# Reviewing substitutions in a minibinder against pseudoazurin

Target, pseudoazurin from Gammaproteobacteria: MIRTALVTALLTVMPTLSYSADHTVKMVNQNEWGTMAFEPSFLKVEVGDTVTFEPTDYGHNAVTLNYMIPRGANRYRGEINKEITMTINKPGFYGIECAPHLTMGMVMIIQAGNADITEFNIPSSLPKRAESRFKAIKAYAMKQ

Starting design, a 91-residue minibinder: LPAIEEVLAKVDLSEEEKREIAEPYEKFIFYFQLANDNDGNYIIGGDDDDGPGGRFTPRRRRKYLRTKRRLRRLFRRHPQLRRFFRKYFFP

Computed backbone of the complex, before any changes:
Amino acid sequence: MIRTALVTALLTVMPTLSYSADHTVKMVNQNEWGTMAFEPSFLKVEVGDTVTFEPTDYGHNAVTLNYMIPRGANRYRGEINKEITMTINKPGFYGIECAPHLTMGMVMIIQAGNADITEFNIPSSLPKRAESRFKAIKAYAMKQ
Amino acid sequence: LPAIEEVLAKVDLSEEEKREIAEPYEKFIFYFQLANDNDGNYIIGGDDDDGPGGRFTPRRRRKYLRTKRRLRRLFRRHPQLRRFFRKYFFP
């Protein structure tokens, strides 16, 4: 009878994989939000995620509204008809515009992390259709 | 600056003429906003990146002025557009 000595607790240290997700937003001439819109117009992401704005229809860009983004957040200005990828580097809310269509209400909200949507402030200094669209998107987000 | 689609809806131009105006106007919007942005630290998308920080460089200023001149010539050929753009192109 041969006794084999039981030796070796092999600790397998599996690396934790941390993935950032890539999100896509289309820039379109019409959707359920109205004429000149982001699709989707509300997007929840995690800090570290990317958001790629695709020039689906002609004549659009994506620009961070610097008074509607977290302090220290990356600031972006896309060229017209060009794709831009935004890295979301701070928790909170990001107001995004299409610069040539702000007066037509072409805006969206990005929520990064667990920030409370009721605390997203919409300035009254915005063009009326932009203010109105932000309010509609915020109301939608509050029901989610 | 006004949305070009709303301006073009108010004038009697062919679809070809409307496209001829819209394309340079959209490029002008981009450069105009860079020229008038006091908070200047953007990451710029697309192939017209003159470097980090997104500033209104001399190269971007030249493109701004060239595009503005092209639009001024187009607006002279289409006088019905001048009332929408007088402040910016015909001060």

The site has three parts. Along the target strand R75–G78, binder I43 and G45 make backbone hydrogen bonds, binder F30, L34 and Y42 gather around target R77, and binder D37 and D39 form salt bridges with target R77 and R75, respectively. In the binder's second helix, E26 and I29 reach the target loops carrying Y58, G59, I80 and P100. Near the binder's N-terminus, A3, E5 and E6 meet target M36, H101, M104 and R129.

All structures and binding outcomes here are predictions, with no laboratory measurement behind them. Each candidate is made from, and compared with, the best design so far, called the parent.

## F30Y/G45H

Computed binding goes down with F30Y/G45H. In the parent, binder F30 lies against target R77, G78 and E79, while binder G45 pairs its backbone with that of target R77. The candidate cannot be placed reliably, so its contacts are unknown. Either the added hydroxyl or the bulk replacing glycine could crowd the target strand.

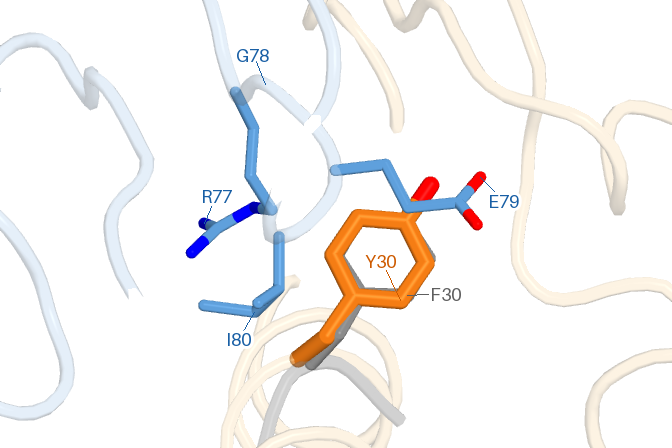
F30Y, with the old side chain in gray, the new one in orange, and target R77, G78, E79 and I80 in blue. Here and below, any dashes link polar atoms that lie close in one sampled model; the text counts only contacts that most of the models share.

## Y42E

Y42E is predicted to be harmful. The parent's loop tyrosine hydrogen-bonds to target N66 and R77 and also rests against R75 and Y76. Glutamate might seem a natural partner for the arginines, yet no dependable complex emerges. A negative charge probably cannot replace the broad packing surface of a ring.

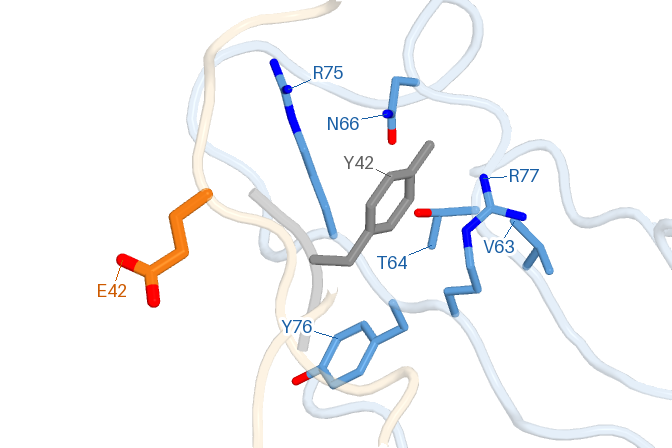
Y42E, overlaid on the parent's pose, beside target N66, R75, Y76 and R77.

## Y42F

Y42F leaves computed binding about the same. Phenylalanine gives up both hydrogen bonds but still touches target R75 and R77. Together with the glutamate result, this suggests that the ring matters more than its hydroxyl. The parent keeps its tyrosine.

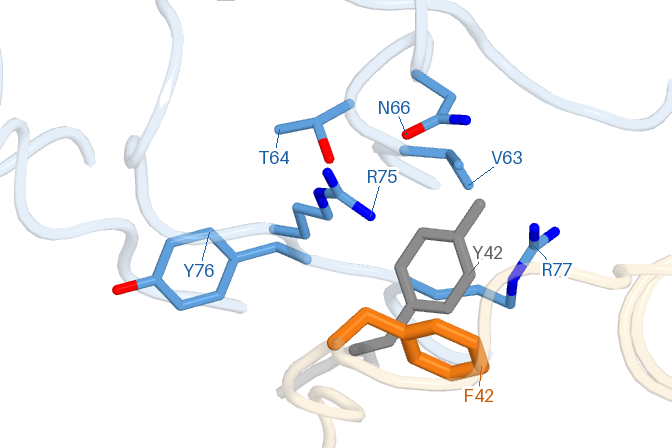
Y42F near target N66, R75, Y76 and R77.

## I44D/G45H

The pair I44D/G45H is predicted to be harmless, and is not adopted. Both binder strand positions lose their contact with target R77, and neighboring I43 loses its backbone hydrogen bond to that residue too. The contacts do not explain why this costs so little. Since H45 is tolerated here, suspicion in F30Y/G45H shifts toward F30Y, though that substitution is not isolated.

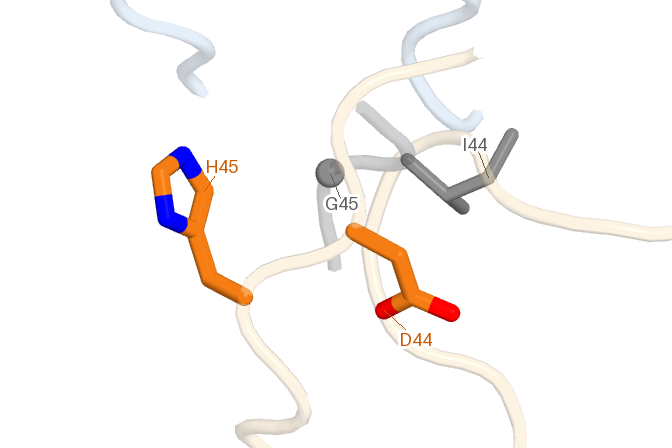
I44D/G45H, with the parent binder overlaid on the candidate's pose.

## E6Q

With E6Q the design is less likely to bind, by the model. Binder E6, in the first helix, leans on target M104 and forms a salt bridge with R129. Glutamine has nearly the same shape without the charge, so the lost ion pair is the likely cause, although the candidate's placement is too uncertain to confirm it.

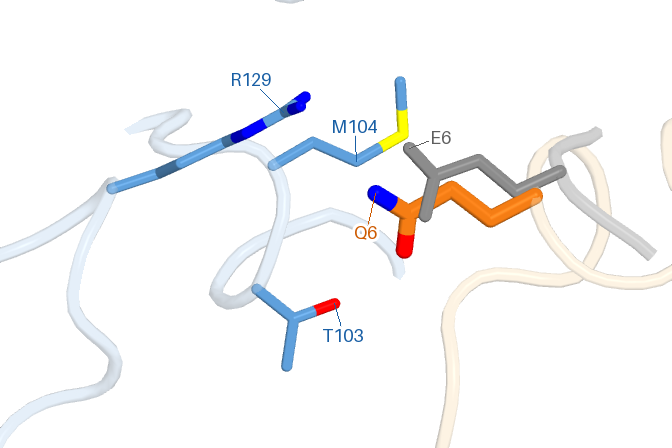
E6Q beside target T103, M104 and R129.

## A3E

Computed binding goes down sharply with A3E. The small alanine in the binder's N-terminal loop sits against target M104, and the candidate finds no convincing position on the target. A longer, charged side chain plausibly fits poorly against this nonpolar neighbor.

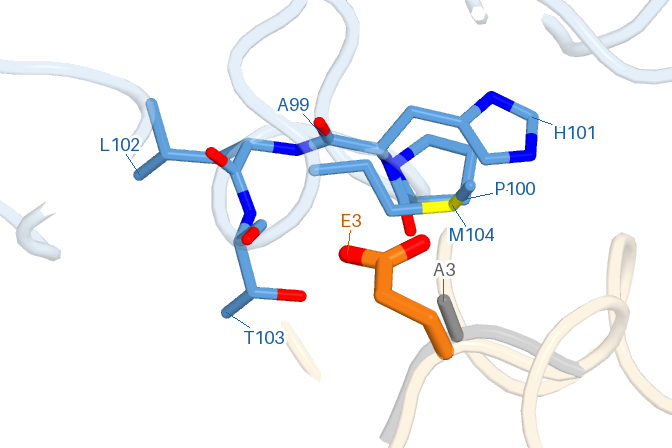
A3E, overlaid on the parent's pose, with target residues A99 through M104.

## G40P

G40P is predicted to be helpful, and this candidate becomes the parent. Neither residue at this binder loop position makes lasting contact with the target, and nearby binder Y42 actually loses its hydrogen bond to target R77. Contacts therefore do not explain the gain. Proline restricts the backbone where glycine is flexible, so it may steady the loop that presents D39 and Y42.

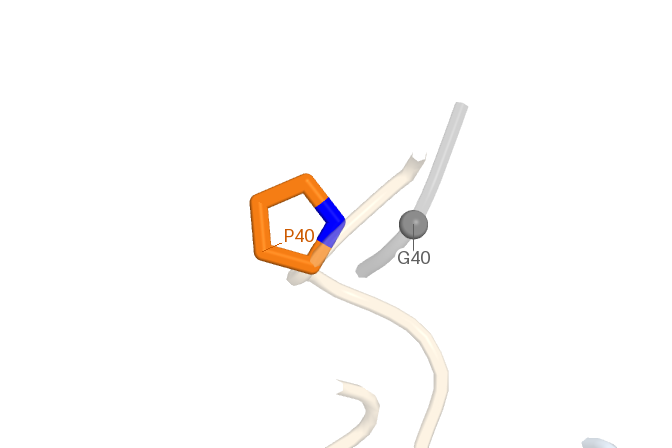
G40P, with no target residue close enough to be drawn.

## D47S

Computed binding holds level with D47S, which is not carried forward. In the parent, loop residue D47 forms a salt bridge with target K82 and a backbone hydrogen bond to target E79, but also sits near E79's negative charge. Serine only grazes E79. Removing an attraction and a repulsion together may roughly cancel out.

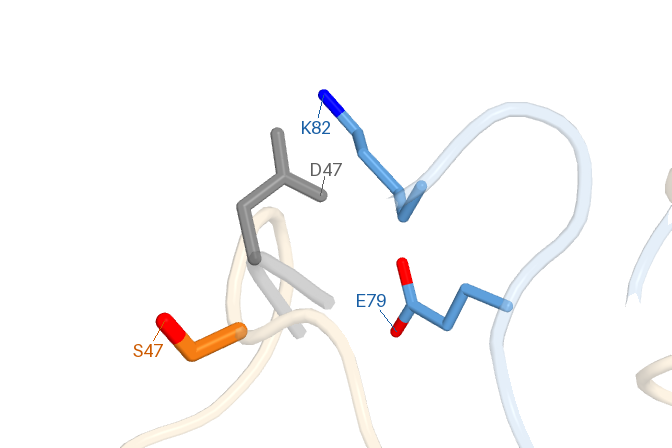
D47S next to target E79 and K82.

## E23S

E23S makes the design much less likely to bind, by the model. In this parent, E23 in the second helix rests against target Y58; the candidate yields no trustworthy complex. Serine has less reach and favors helices less than glutamate does. Either could contribute, but this contact alone hardly accounts for so large a loss.

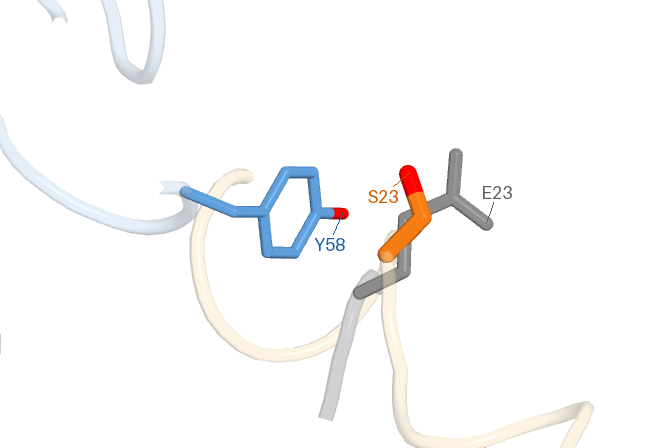
E23S, overlaid on the parent's pose, near target Y58.

## E5D/E6Q

Together, E5D/E6Q are predicted to be very harmful. Binder E5 touches target M36 and hydrogen-bonds to H101, while binder E6 pairs with target R129. Shortening one and neutralizing the other could undo both polar links, though the new arrangement is unresolved. E6Q alone cost less, hinting that E5D adds to the damage, but that was on a different parent.

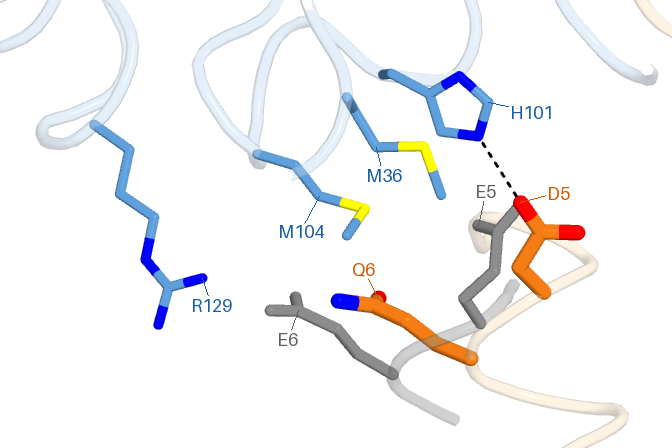
E5D/E6Q with target M36, H101, M104 and R129.

## F30H/D48N

F30H/D48N sends computed binding far down, leaving no reliable pose to inspect. Histidine offers a smaller, more polar ring where binder F30 covers target R77 through E79. Binder D48, in a loop, has a backbone hydrogen bond to target E79 that asparagine could in principle preserve. F30H is thus the likelier cause, though the two effects cannot be separated.

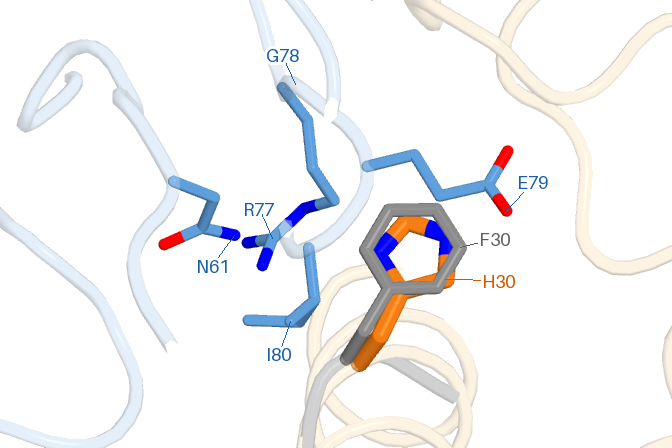
F30H among target N61, R77, G78, E79 and I80.

## I43Y

I43Y is predicted to be harmless, and the parent stays as it is. Like isoleucine, tyrosine touches target N74 and Y76 and makes backbone hydrogen bonds with R75 and R77, although binder G45 loses a backbone bond to target E79. Strand pairing uses main-chain atoms and both residues suit strands, which may explain the tolerance.

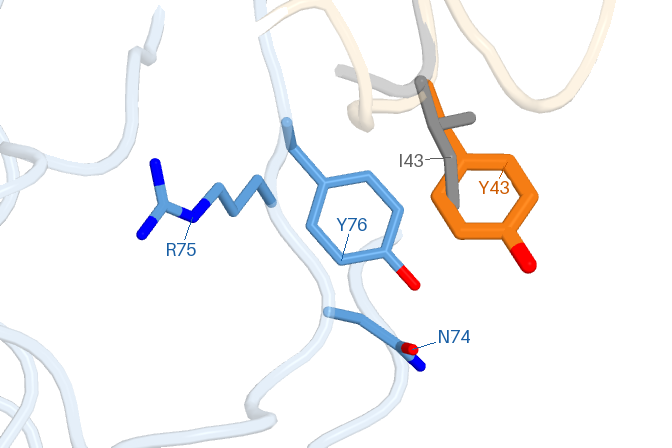
I43Y alongside target N74, R75 and Y76.

## E26H

Computed binding goes up sharply with E26H, which joins G40P in the parent. Glutamate at this second-helix position touches target G59 and I80. Histidine keeps both contacts and extends to target P100 and H101, bridging the loops. Binder K27 and F30 also gain contact with target I80, and binder E5 with target M104.

Elsewhere, binder Q33 leaves target A99 and binder G45 loses its backbone bond to target E79, while the close approach of binder D47 to E79's like charge disappears. A compact, largely neutral ring appears to fit among these loops better than a carboxylate.

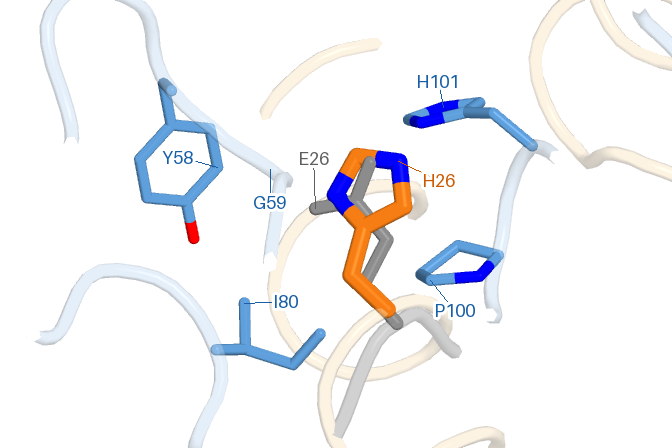
E26H amid target Y58, G59, I80, P100 and H101.

## A3F/E23M

The A3F/E23M candidate is far less likely to bind, by the model, and its position on the target is uncertain. Phenylalanine is nonpolar but may be too large for the place binder A3 occupies against target M104. Binder E23 has no persistent target contact in this parent, yet the E23S result cautions against assuming that methionine costs nothing.

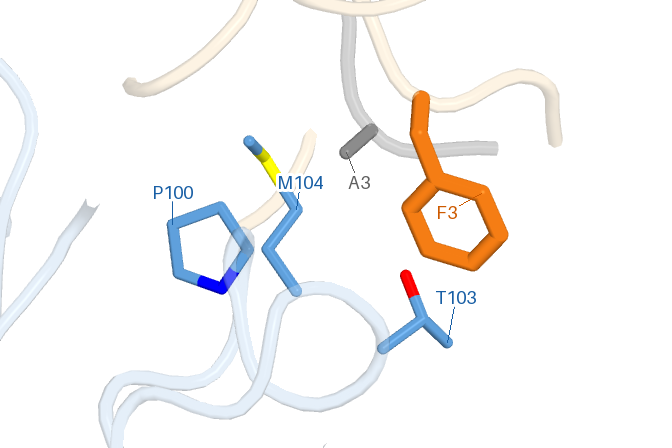
A3F by target P100, T103 and M104.

## H26D/R77K

H26D/R77K is predicted to be strongly harmful. Aspartate keeps only the contact with target G59, losing I80, P100 and H101, and binder F30 also parts from target I80. Regained contacts of binder Y42 with target R77 and binder I43 with target N74 do not compensate. The substituted R77 is the binder's own, in its third helix, where neither arginine nor lysine steadily touches the target. That points to the lost histidine as the probable cause.

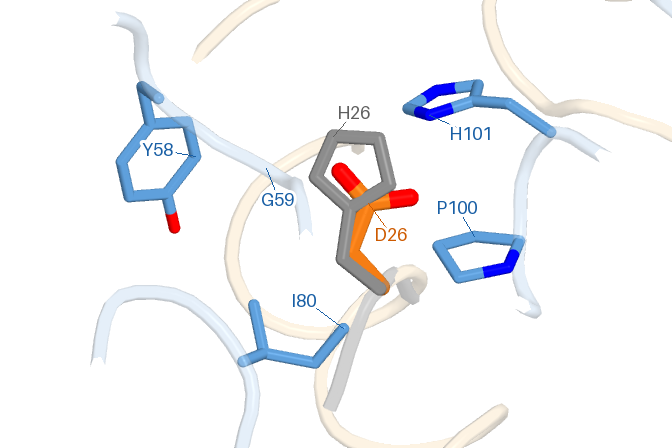
H26D with target Y58, G59, I80, P100 and H101.

## E23Q/K27R

By the model, E23Q/K27R is about as likely to bind as the parent, and it is not kept. Binder position 23 still lacks a steady partner, and R27 only brushes target I80, where K27 was packed. Binder Q33 gains a hydrogen bond to target E97, and binder D48 is no longer close to the like charge of target E79. In this setting, neither the charge at 23 nor close packing at 27 seems essential.

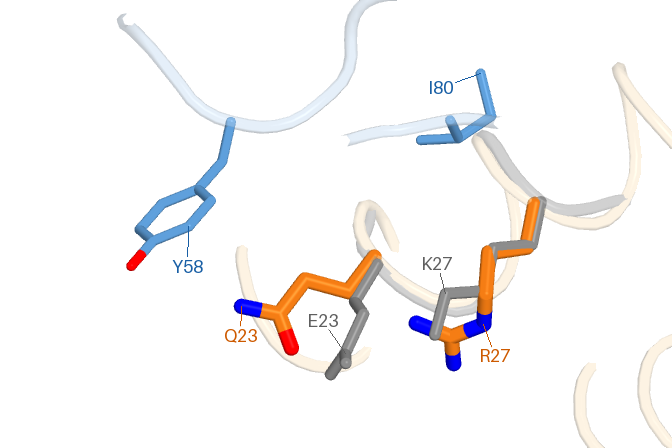
E23Q/K27R near target Y58 and I80.

## A3E/H26Y

Computed binding goes down steeply with A3E/H26Y. Binder Y26 retains all of histidine's partners and adds target Y58, as does binder R19, while binder E3 still touches target M104. However, binder E5, E6 and F30 lose their packing against target H101, M104 and I80, respectively. The larger side chains may be displacing other contacts. Since A3E alone was already predicted to be very harmful, this pair says little about tyrosine at 26.

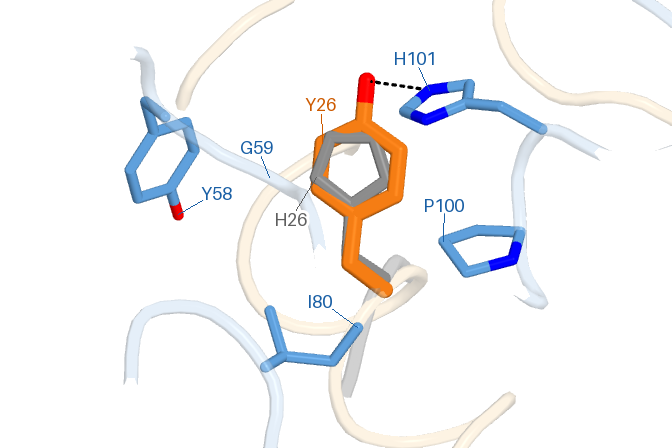
H26Y among target Y58, G59, I80, P100 and H101.

## E23L/I43E

E23L/I43E is predicted to be harmful. Binder E43 preserves the strand pairing and the contact with target Y76, and binder L23 just reaches target N81. Elsewhere, binder E5 and K27 lose contact with target M104 and I80, binder D47 approaches the like charge of target E79, and binder Q33 gains a hydrogen bond to target E97. These scattered changes identify no clear cause, though glutamate's weaker preference for strands may contribute.

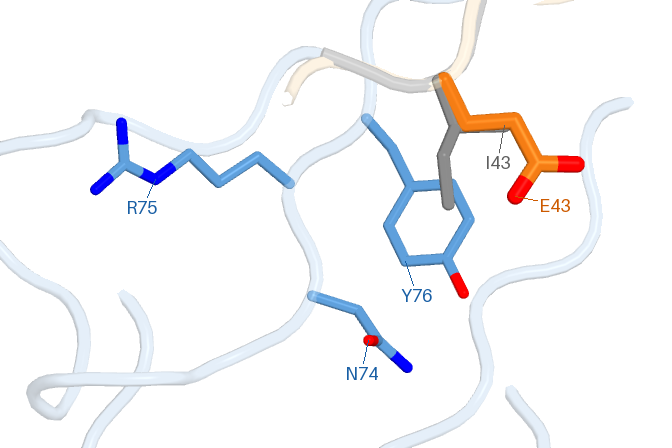
I43E beside target N74, R75 and Y76.

## L34I/Y42F

Computed binding goes up with L34I/Y42F, and both substitutions are kept. In the binder's second helix, I34 lies against target R77 as leucine did. Binder F42 loses the hydrogen bonds to target N66 and the T64 backbone, but its ring still meets N66, R75, Y76 and R77.

Binder I43 gains contact with target N74, and binder D48 a backbone hydrogen bond to target E79. Binder E5, H26 and K27 lose contact with target M104, H101 and I80, respectively. A subtly better fit along the target strand is plausible. Y42F alone was neutral in the starting design, but the parent has since changed, so neither substitution can take sole credit.

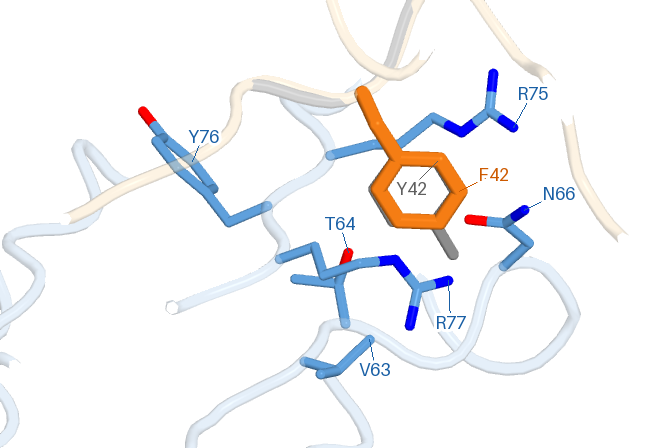
Y42F with target T64, N66, R75, Y76 and R77.

## G40P/E26H/L34I/Y42F combined

The best design carries these four substitutions, and its computed binding is far above that of the start.

Final sequence: LPAIEEVLAKVDLSEEEKREIAEPYHKFIFYFQIANDNDPNFIIGGDDDDGPGGRFTPRRRRKYLRTKRRLRRLFRRHPQLRRFFRKYFFP

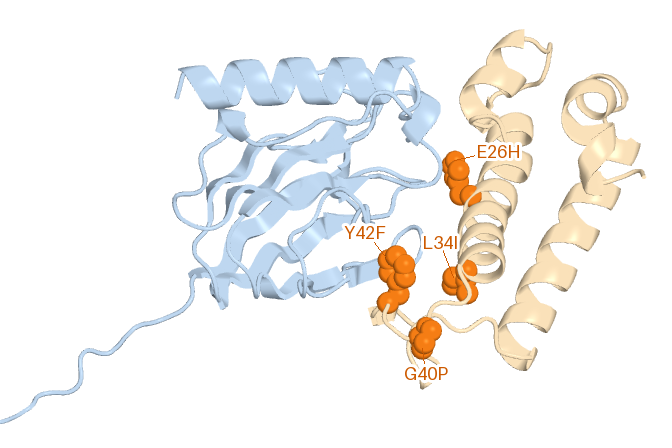
The whole final complex, with the target in pale blue, the binder in pale orange, and the side chains changed from the start as orange spheres.

## What this target wants from a binder

Along the target strand, the predictions favor nonpolar side chains around target R77: phenylalanine at binder 30, isoleucine at 34 and an aromatic ring at 42, where the hydroxyl is dispensable and glutamate is best avoided. Both candidates with a more polar ring at 30 fare worse, though each has a second substitution. The best design also keeps backbone pairing through binder 43 and 45, and the salt bridges from binder D37 and D39, whose value is untested. Proline is favored at binder 40 despite making no steady contact.

Between target G59, I80 and P100, the predictions favor histidine at binder 26 over an acidic residue; this is the largest single predicted gain. At target M104, H101 and R129, they favor a small alanine at binder 3 and glutamate at 6, and probably at 5. They argue against bulk or charge at binder 3, neutralizing 6, and serine at 23, where glutamine appears tolerated.